Recognition of a DUF4352 domain by a helical face of a minibinder

A protein surface that mixes hydrophobic and polar groups poses a double problem. A binder must fit the nonpolar side chains closely enough to displace water, while supplying partners for the polar groups it covers. The site studied here, on a DUF4352 domain-containing protein from Arenimonas fontis, was of this mixed kind.

The target sequence was: MARTRGFAVTGASYGYDTHPQTGQRRPYLDIEFRNESQLDIERLWVQVTLRSGGEPWLAQVFNFPVSGGLAAGAEGSARLTPQPGSDWDMKAPPEGQAVRAEVVPFALRTKSAETLLLEGALRPDLADKLPLE

The starting minibinder, of 64 residues, was: NKNRKLVATETFSFKKEDIKSKEHLKLKFLVLYSETQNDYPGYDLEADTYEEGDYYVLRIRIYR

Predicted structure:
Amino acid sequence: MARTRGFAVTGASYGYDTHPQTGQRRPYLDIEFRNESQLDIERLWVQVTLRSGGEPWLAQVFNFPVSGGLAAGAEGSARLTPQPGSDWDMKAPPEGQAVRAEVVPFALRTKSAETLLLEGALRPDLADKLPLE
Amino acid sequence: NKNRKLVATETFSFKKEDIKSKEHLKLKFLVLYSETQNDYPGYDLEADTYEEGDYYVLRIRIYR
Repeated sequence: MARTRGFAVTGASYGYDTHPQTGQRRPYLDIEFRNESQLDIERLWVQVTLRSGGEPWLAQVFNFPVSGGLAAGAEGSARLTPQPGSDWDMKAPPEGQAVRAEVVPFALRTKSAETLLLEGALRPDLADKLPLE
Repeated sequence: NKNRKLVATETFSFKKEDIKSKEHLKLKFLVLYSETQNDYPGYDLEADTYEEGDYYVLRIRIYR
């Protein structure tokens, strides 16, 4: 499998949103990406590591549809938010520290319903961050 | 939690001959675990892995 099955995360931005009706502040992670493969993509899997003060704070896998699909060569974005009851939903970041995200794509699903692992994701350091074991 | 109830068990297997490396296997399992989380939102999942004959197996027990 060639690197041209690639998919690039081109930006990541951590922030908080205020619910317009309740006033609650909730974290979000906006990611930007580009489909560098020759495939039309419907769903993406990413490993997210949140760092606070330079230290790993939380790590979590997200998988999500790309709204309307993502054609070969196209750019897109997604907003990730805490799943109810997850560590991200329940924990505060370490005191007074900015949160930064490392986002590593590792799998995609095509319009033909094929699920493919991205070749760059077969790295020991990514695999060591898996929640299974 | 002793009071939770097992509501489902999902089992996924791969032939060992189809697996390139330990890292390859872990990523395949992670895709399936993540999909299972989406299928059972709010449930408590426990995953384990084992080998059976010529297969690697992921077993996910789902509790409420």

All structures were predicted, and all differences in binding were a computational model's judgments of those structures, with nothing measured. Each candidate was made from the best design up to that point, called the parent sequence, and compared with it.

The first candidate carried His24Glu, Leu30Lys and Glu35Asn, all in the binder's helix. His24 had grazed target Leu117, Leu30 had rested on target Val61, Phe106 and Leu130, and Glu35 had lain against target Trp45 while forming a salt bridge with Arg109. The candidate ranked about level and was set aside. It adopted a different pose, in which Glu24 and Lys30 had no lasting partners and Asn35 hydrogen-bonded to target Gln83. The tie therefore said little about what the original pose could tolerate.

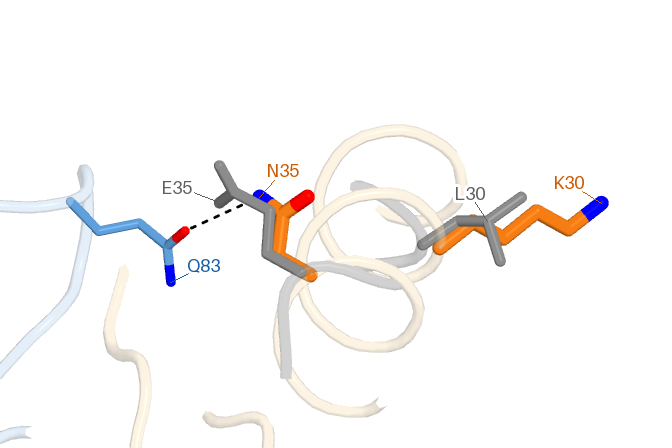
Leu30Lys and Glu35Asn near target Gln83, with the old binder laid onto the new pose, old side chains in gray, new ones in orange and target residues in blue. Each close-up shows one of several predicted models, with close polar atoms joined by dashes; the text goes by what most predictions agree on, which may be fewer bonds.

Ser34Ile replaced a helix residue that hydrogen-bonded to target Asn63 through both backbone and side chain. The predicted loss was large, and the binder could no longer be placed with confidence. Isoleucine has no hydroxyl, and its branched bulk probably crowded a close polar contact.

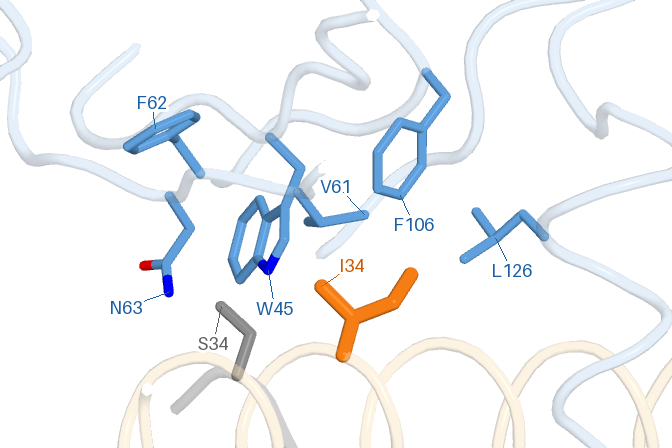
Ser34Ile beside target Trp45, Val61 and Asn63.

Leu30Asp, Glu35Met and Leu58Lys altered the leucine on the target's Val61, Phe106 and Leu130 patch, the glutamate paired with target Arg109, and a strand residue without a regular partner. This candidate ranked far worse and gave no reliable pose. A carboxylate facing nonpolar groups and the loss of a salt bridge were both plausible costs, but they could not be separated.

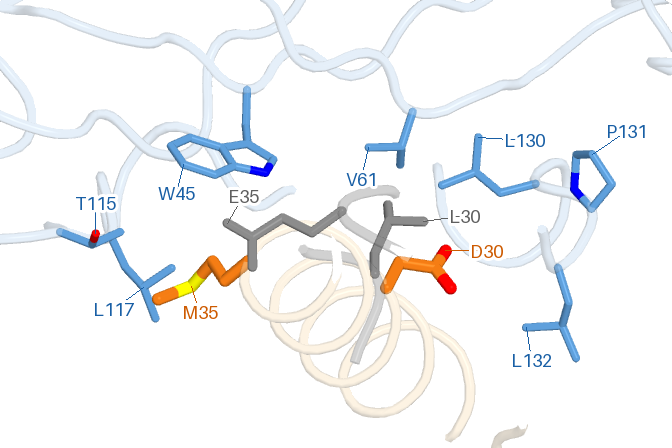
Leu30Asp and Glu35Met with target Trp45, Val61 and Leu130.

Glu23Leu and Val31Ala changed a helix glutamate that brushed target Leu122 and a valine seated on target Trp45 and Phe106. The prediction was essentially unchanged, and the parent sequence stayed. Leu23 lay against target Leu122, Arg123 and Pro124, while Ala31 lost Phe106 but kept Trp45 and made a backbone hydrogen bond to it. Added packing at one position may have offset reduced packing at the other.

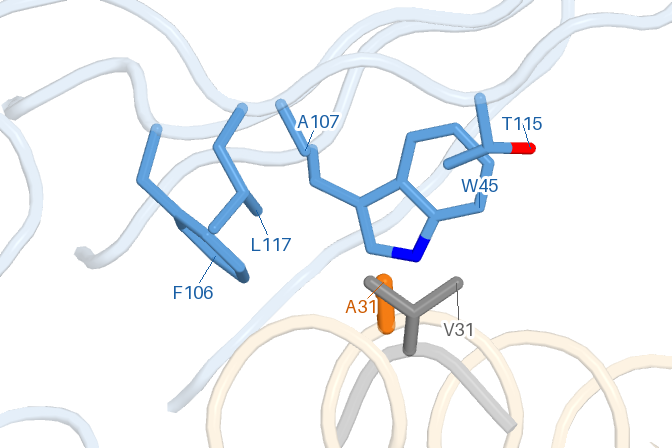
Val31Ala facing target Trp45 and Phe106.

Gln37Glu put a charge on a helix position that had no persistent contact with the target. It brought no appreciable predicted gain or loss and was not retained. The glutamate also lacked a partner, presumably remaining in water.

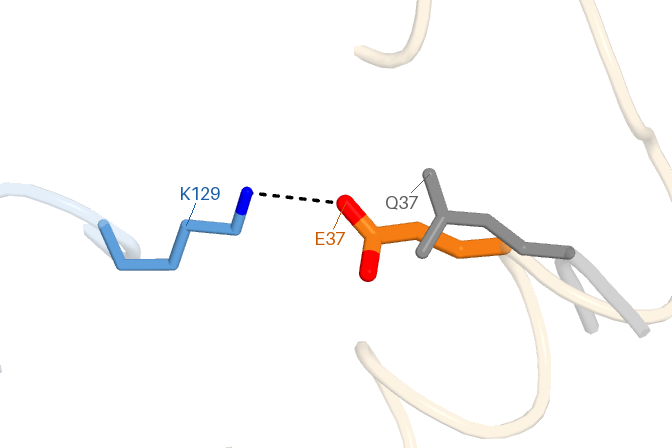
Gln37Glu with target Lys129.

Leu27Phe, Lys28Ala and Asn38Leu came together. Leu27 had nestled among target Phe106, Leu117 and Leu122, Lys28 had just reached Leu117, and Asn38 had hydrogen-bonded to target Asn63. The result was a much poorer predicted binder with an uncertain placement. The ring may have been too bulky at position 27, and leucine could not reproduce the amide's hydrogen bond at 38.

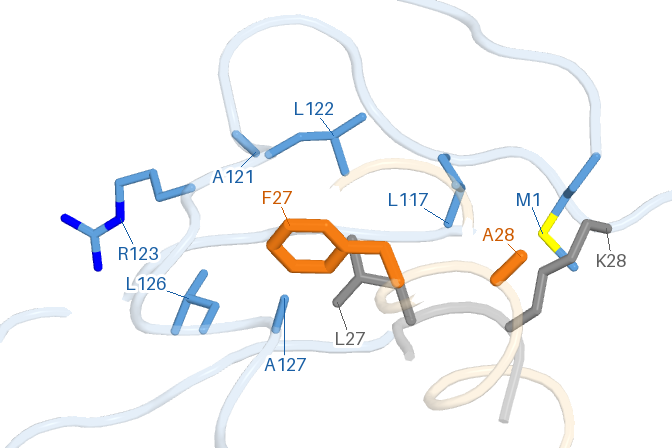
Leu27Phe and Lys28Ala near target Met1, Leu117 and Leu122.

Glu35Gly removed the side chain that lay on target Trp45 and paired with Arg109. The candidate came out behind in the prediction, and no dependable pose emerged. Since Asn35 had been tolerated in a different pose, the cost may have reflected glycine's tendency to loosen a helix as well as the missing contacts.

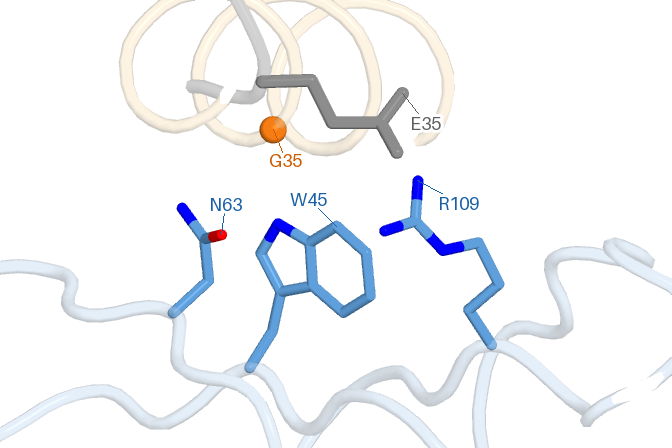
Glu35Gly with target Trp45, Asn63 and Arg109.

Ser21Asp and Leu27Met changed a loop serine with no settled target contact and the leucine among target Phe106, Leu117 and Leu122. The modelled interface improved greatly, and this became the parent sequence. Asp21 found no partner, and Met27 touched the same residues as before. Farther along, binder Val31 gained a backbone hydrogen bond to target Trp45, and binder Ser34 settled against target Val61 and bonded to its backbone. Flexible, unbranched methionine may have let the helix seat more closely, although Asp21 could also have helped by stabilizing the start of the helix.

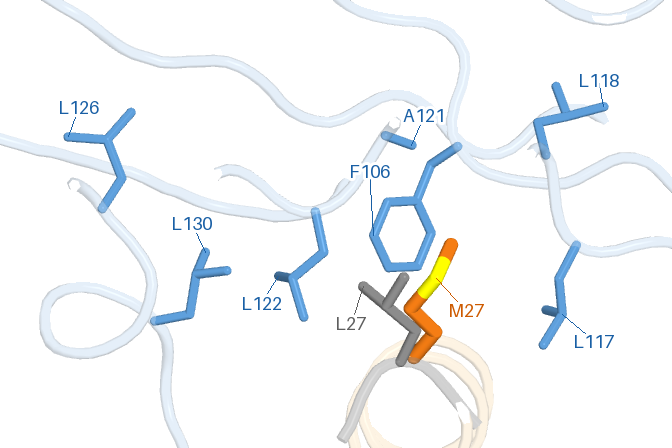
Leu27Met among target Phe106, Leu117 and Leu122.

Val31Leu and Tyr33Ile replaced the valine on target Trp45 and Phe106 and a helix tyrosine on target Pro131. The pair ranked worse. Leu31 kept Trp45 but traded Phe106 for target Thr115 and Leu117, and Ile33 met target Leu130. Binder Ser34, Asn38 and Gly42 lost hydrogen bonds to the target backbone, suggesting that the new packing disturbed the alignment of the polar contacts.

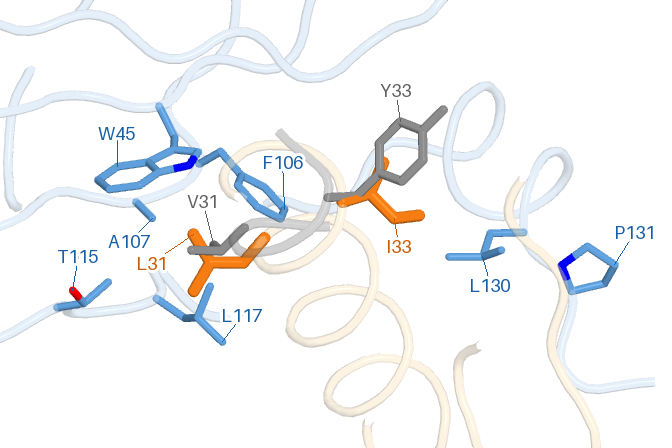
Val31Leu and Tyr33Ile with target Trp45, Leu117, Leu130 and Pro131.

Met27Leu, Val31Phe and Gln37His altered the two residues that shared the target's Trp45, Phe106, Leu117 and Leu122 surface, along with a glutamine whose backbone now bonded to target Gln83. A large predicted loss followed, with no trustworthy pose. Restoring leucine may have undone the earlier gain, and phenylalanine may have been too large for the valine's place.

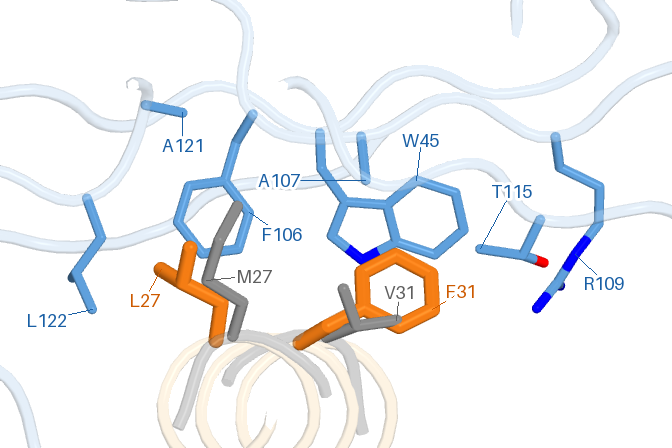
Met27Leu and Val31Phe, laid onto the earlier design's pose, near target Trp45, Phe106 and Leu122.

Glu23Ala, Leu30Ile and Ala47Gly were combined next. Glu23 had leaned on target Leu122, Leu30 had contacted target Val61, Phe106 and Leu130 through Leu132, and the strand residue Ala47 had no regular partner. The modelled interface deteriorated sharply. In a shifted pose, Ala23 lost contact, Ile30 no longer reached Val61 or Leu132, and Gly47 only skimmed Leu132. Binder Val31 also left Phe106. Isoleucine branches closer to the backbone than leucine, which may have spoiled the fit, though its effect was not isolated.

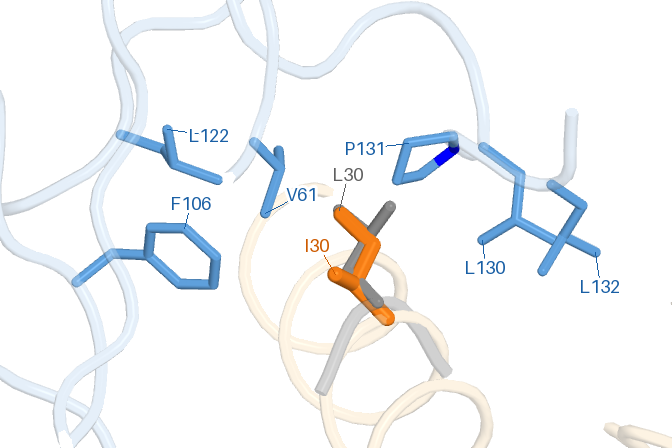
Leu30Ile with target Val61, Phe106, Leu130 and Leu132.

Tyr33Phe and Ser34Ala each deleted a hydroxyl. Tyr33 had rested on target Pro131, while Ser34 had bonded to the backbone of target Val61 and to Asn63. The candidate fell far behind in the prediction and could not be confidently positioned. With both a larger and a smaller nonpolar replacement now disfavored, the serine's hydrogen bonds seemed the likelier explanation.

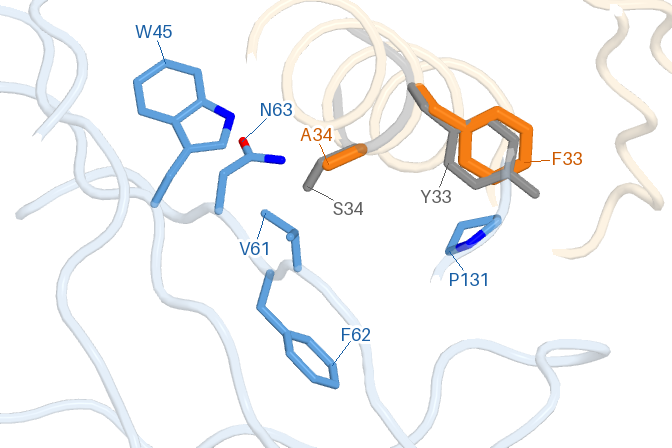
Ser34Ala and Tyr33Phe, laid onto the earlier design's pose, with target Val61, Asn63 and Pro131.

Lys26Leu and Asn38Ala replaced a helix lysine lying along target Leu122 and Leu132 and the asparagine bonded to target Asn63 and Gln83. This was a far poorer predicted binder, without a well-defined pose. Alanine could not supply the amide's hydrogen bonds, and leucine lacks lysine's reach, so either change could have been responsible.

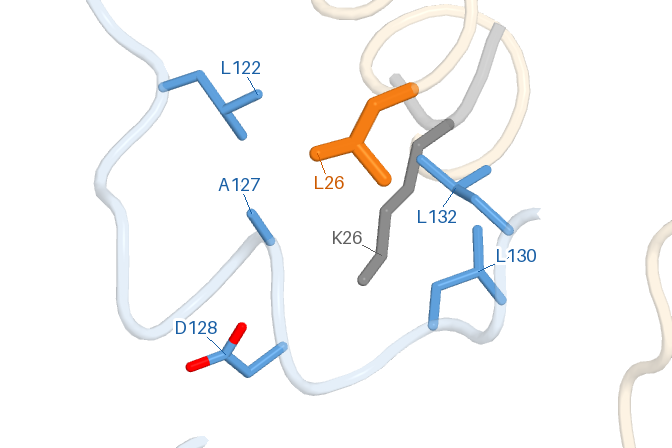
Lys26Leu near target Leu122, Ala127 and Leu132.

Lys28Ser shortened a helix side chain that made only glancing contact with target Leu117. It came out ahead in the prediction and was carried forward. Ser28 lay against target Met1, which also gained packing from binder Phe14 and a hydrogen bond from binder His24. The small residue probably made room for the target's amino terminus.

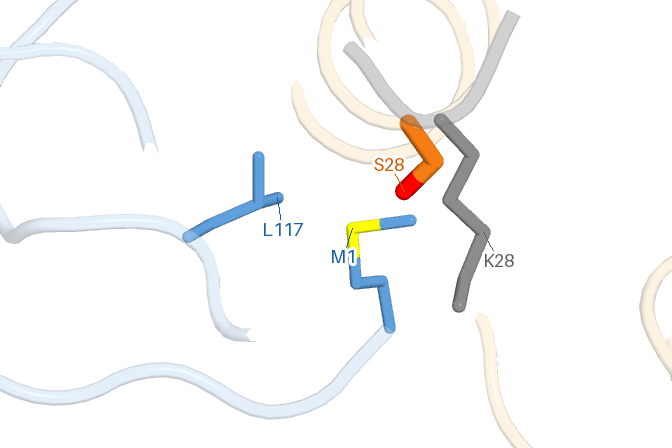
Lys28Ser with target Met1 and Leu117.

Ile19Phe, Lys26Leu and Met27Tyr followed. The loop residue Ile19 had brushed target Met1, Lys26 had lain on target Leu122 and Leu132 while bonding to the Ala127 backbone, and Met27 had occupied its hydrophobic site beside target Phe106. The candidate ranked much worse, and its pose was unresolved. Both Leu26 and an aromatic residue at 27 had appeared in earlier losses, so a missing hydrogen bond and crowding were each credible causes.

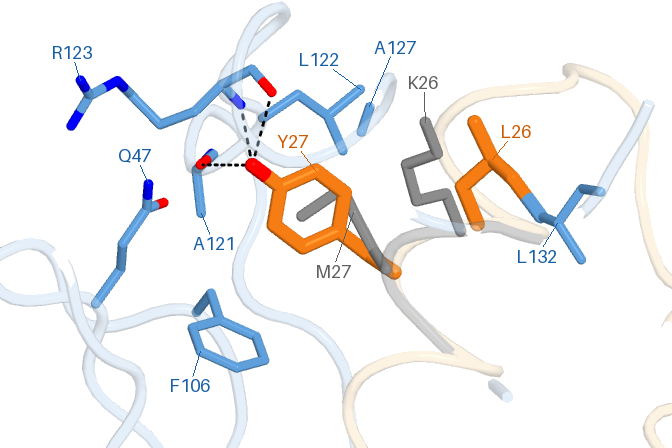
Met27Tyr and Lys26Leu near target Phe106, Leu122, Ala127 and Leu132.

Leu30Tyr enlarged a residue then in contact with target Phe106, Leu122 and Leu130. On its own it caused a large predicted loss. Tyr30 reached target Val61, Phe106, Leu126 and Leu130, but binder Glu23 and Lys26 came away from target Leu122. Although Lys26 gained a salt bridge with target Asp128, binder Lys20 approached the like charge of target Arg3. The ring apparently found room at its neighbors' expense.

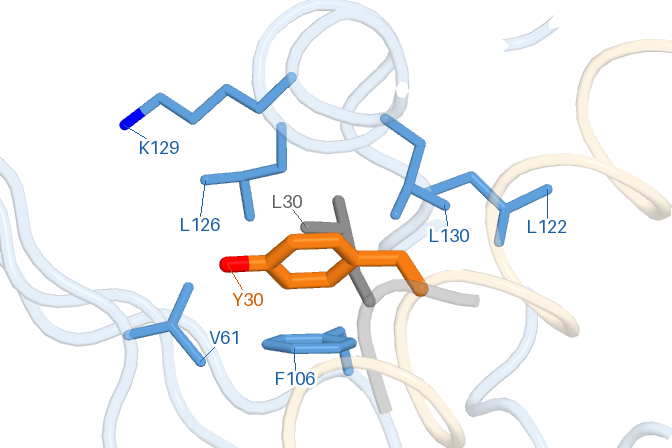
Leu30Tyr among target Val61, Phe106, Leu122 and Leu130.

Leu32Pro, Thr36Val and Gln37Glu changed two helix residues without lasting target contacts and the glutamine whose backbone bonded to target Gln83. The candidate ranked better and became the parent sequence. Pro32 and Val36 remained unpartnered, and Glu37 lightly touched target Gln60, Val61, Gln83 and Lys129. Binder Met27, Phe29 and Leu30 gained contacts with target Ala121, Leu130 and Lys129, respectively. Proline usually strains a helix, and a small distortion may have suited this surface, but the contacts did not establish which change helped.

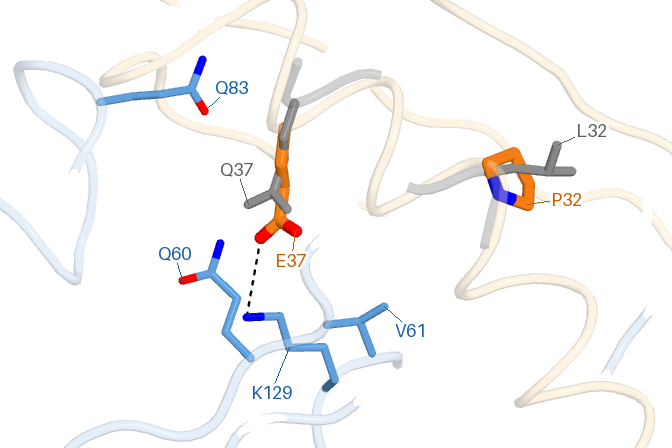
Gln37Glu and Leu32Pro with target Gln60, Val61, Gln83 and Lys129.

Val31Phe, Tyr33Phe and Asn38Gln altered the valine on target Met1, Trp45 and Phe106, the tyrosine on target Leu130, and the asparagine bonded to target Asn63 and Gln83. The modelled interface deteriorated greatly. Phe31 extended to target Ala107, Thr115, Leu117 and Leu126 but lost the backbone hydrogen bond to Trp45. Phe33 spread over target Lys129 through Pro131, and Gln38 kept a hydrogen bond only to the Asn63 backbone. Broader packing seemingly did not compensate for poorer polar geometry.

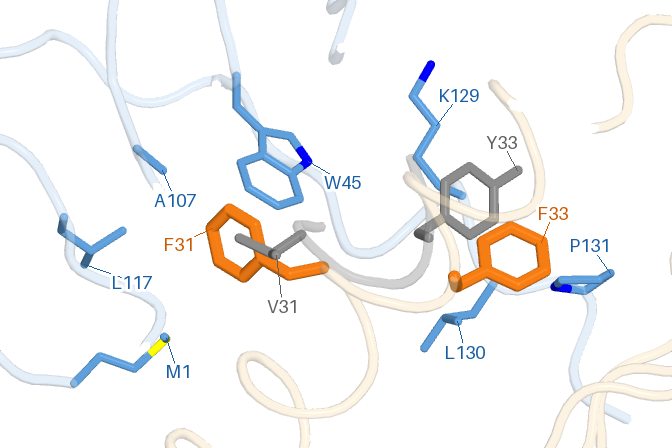
Val31Phe and Tyr33Phe with target Met1, Trp45, Leu117 and Leu130.

The best design overall carried Ser21Asp, Leu27Met, Lys28Ser, Leu32Pro, Thr36Val and Gln37Glu. It was a far better predicted binder than the starting design, with a confidently modelled interface.

Its sequence was: NKNRKLVATETFSFKKEDIKDKEHLKMSFLVPYSEVENDYPGYDLEADTYEEGDYYVLRIRIYR

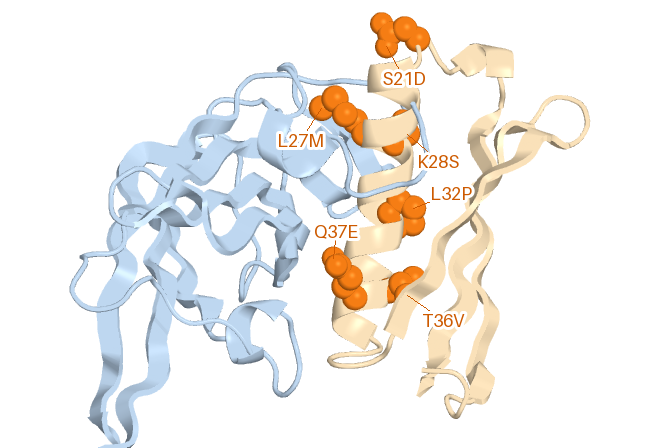
The whole final complex, with the target in pale blue, the binder in pale orange and side chains that differ from the start as orange spheres.

The predictions favored a helix with a moderately sized hydrophobic center. Binder Met27, Leu30 and Val31 covered target Trp45, Phe106, Leu117, Leu122 and Leu130, flanked by the long Lys26 and a small serine at 28 beside target Met1. Beyond this center they favored precise polar partners: binder Ser34 and Asn38 for target Asn63 and the nearby backbone, and binder Glu35 for target Arg109.

They disfavored nonpolar replacements at binder positions 34 and 38, glycine at 35, aromatic rings at 27 and 30, and the larger residues tried at 31. Single changes supported this for Ile34, Gly35 and Tyr30, while the rest was inferred from combinations. On this surface, the better predicted binders added packing while preserving the hydrogen bonds around target Asn63.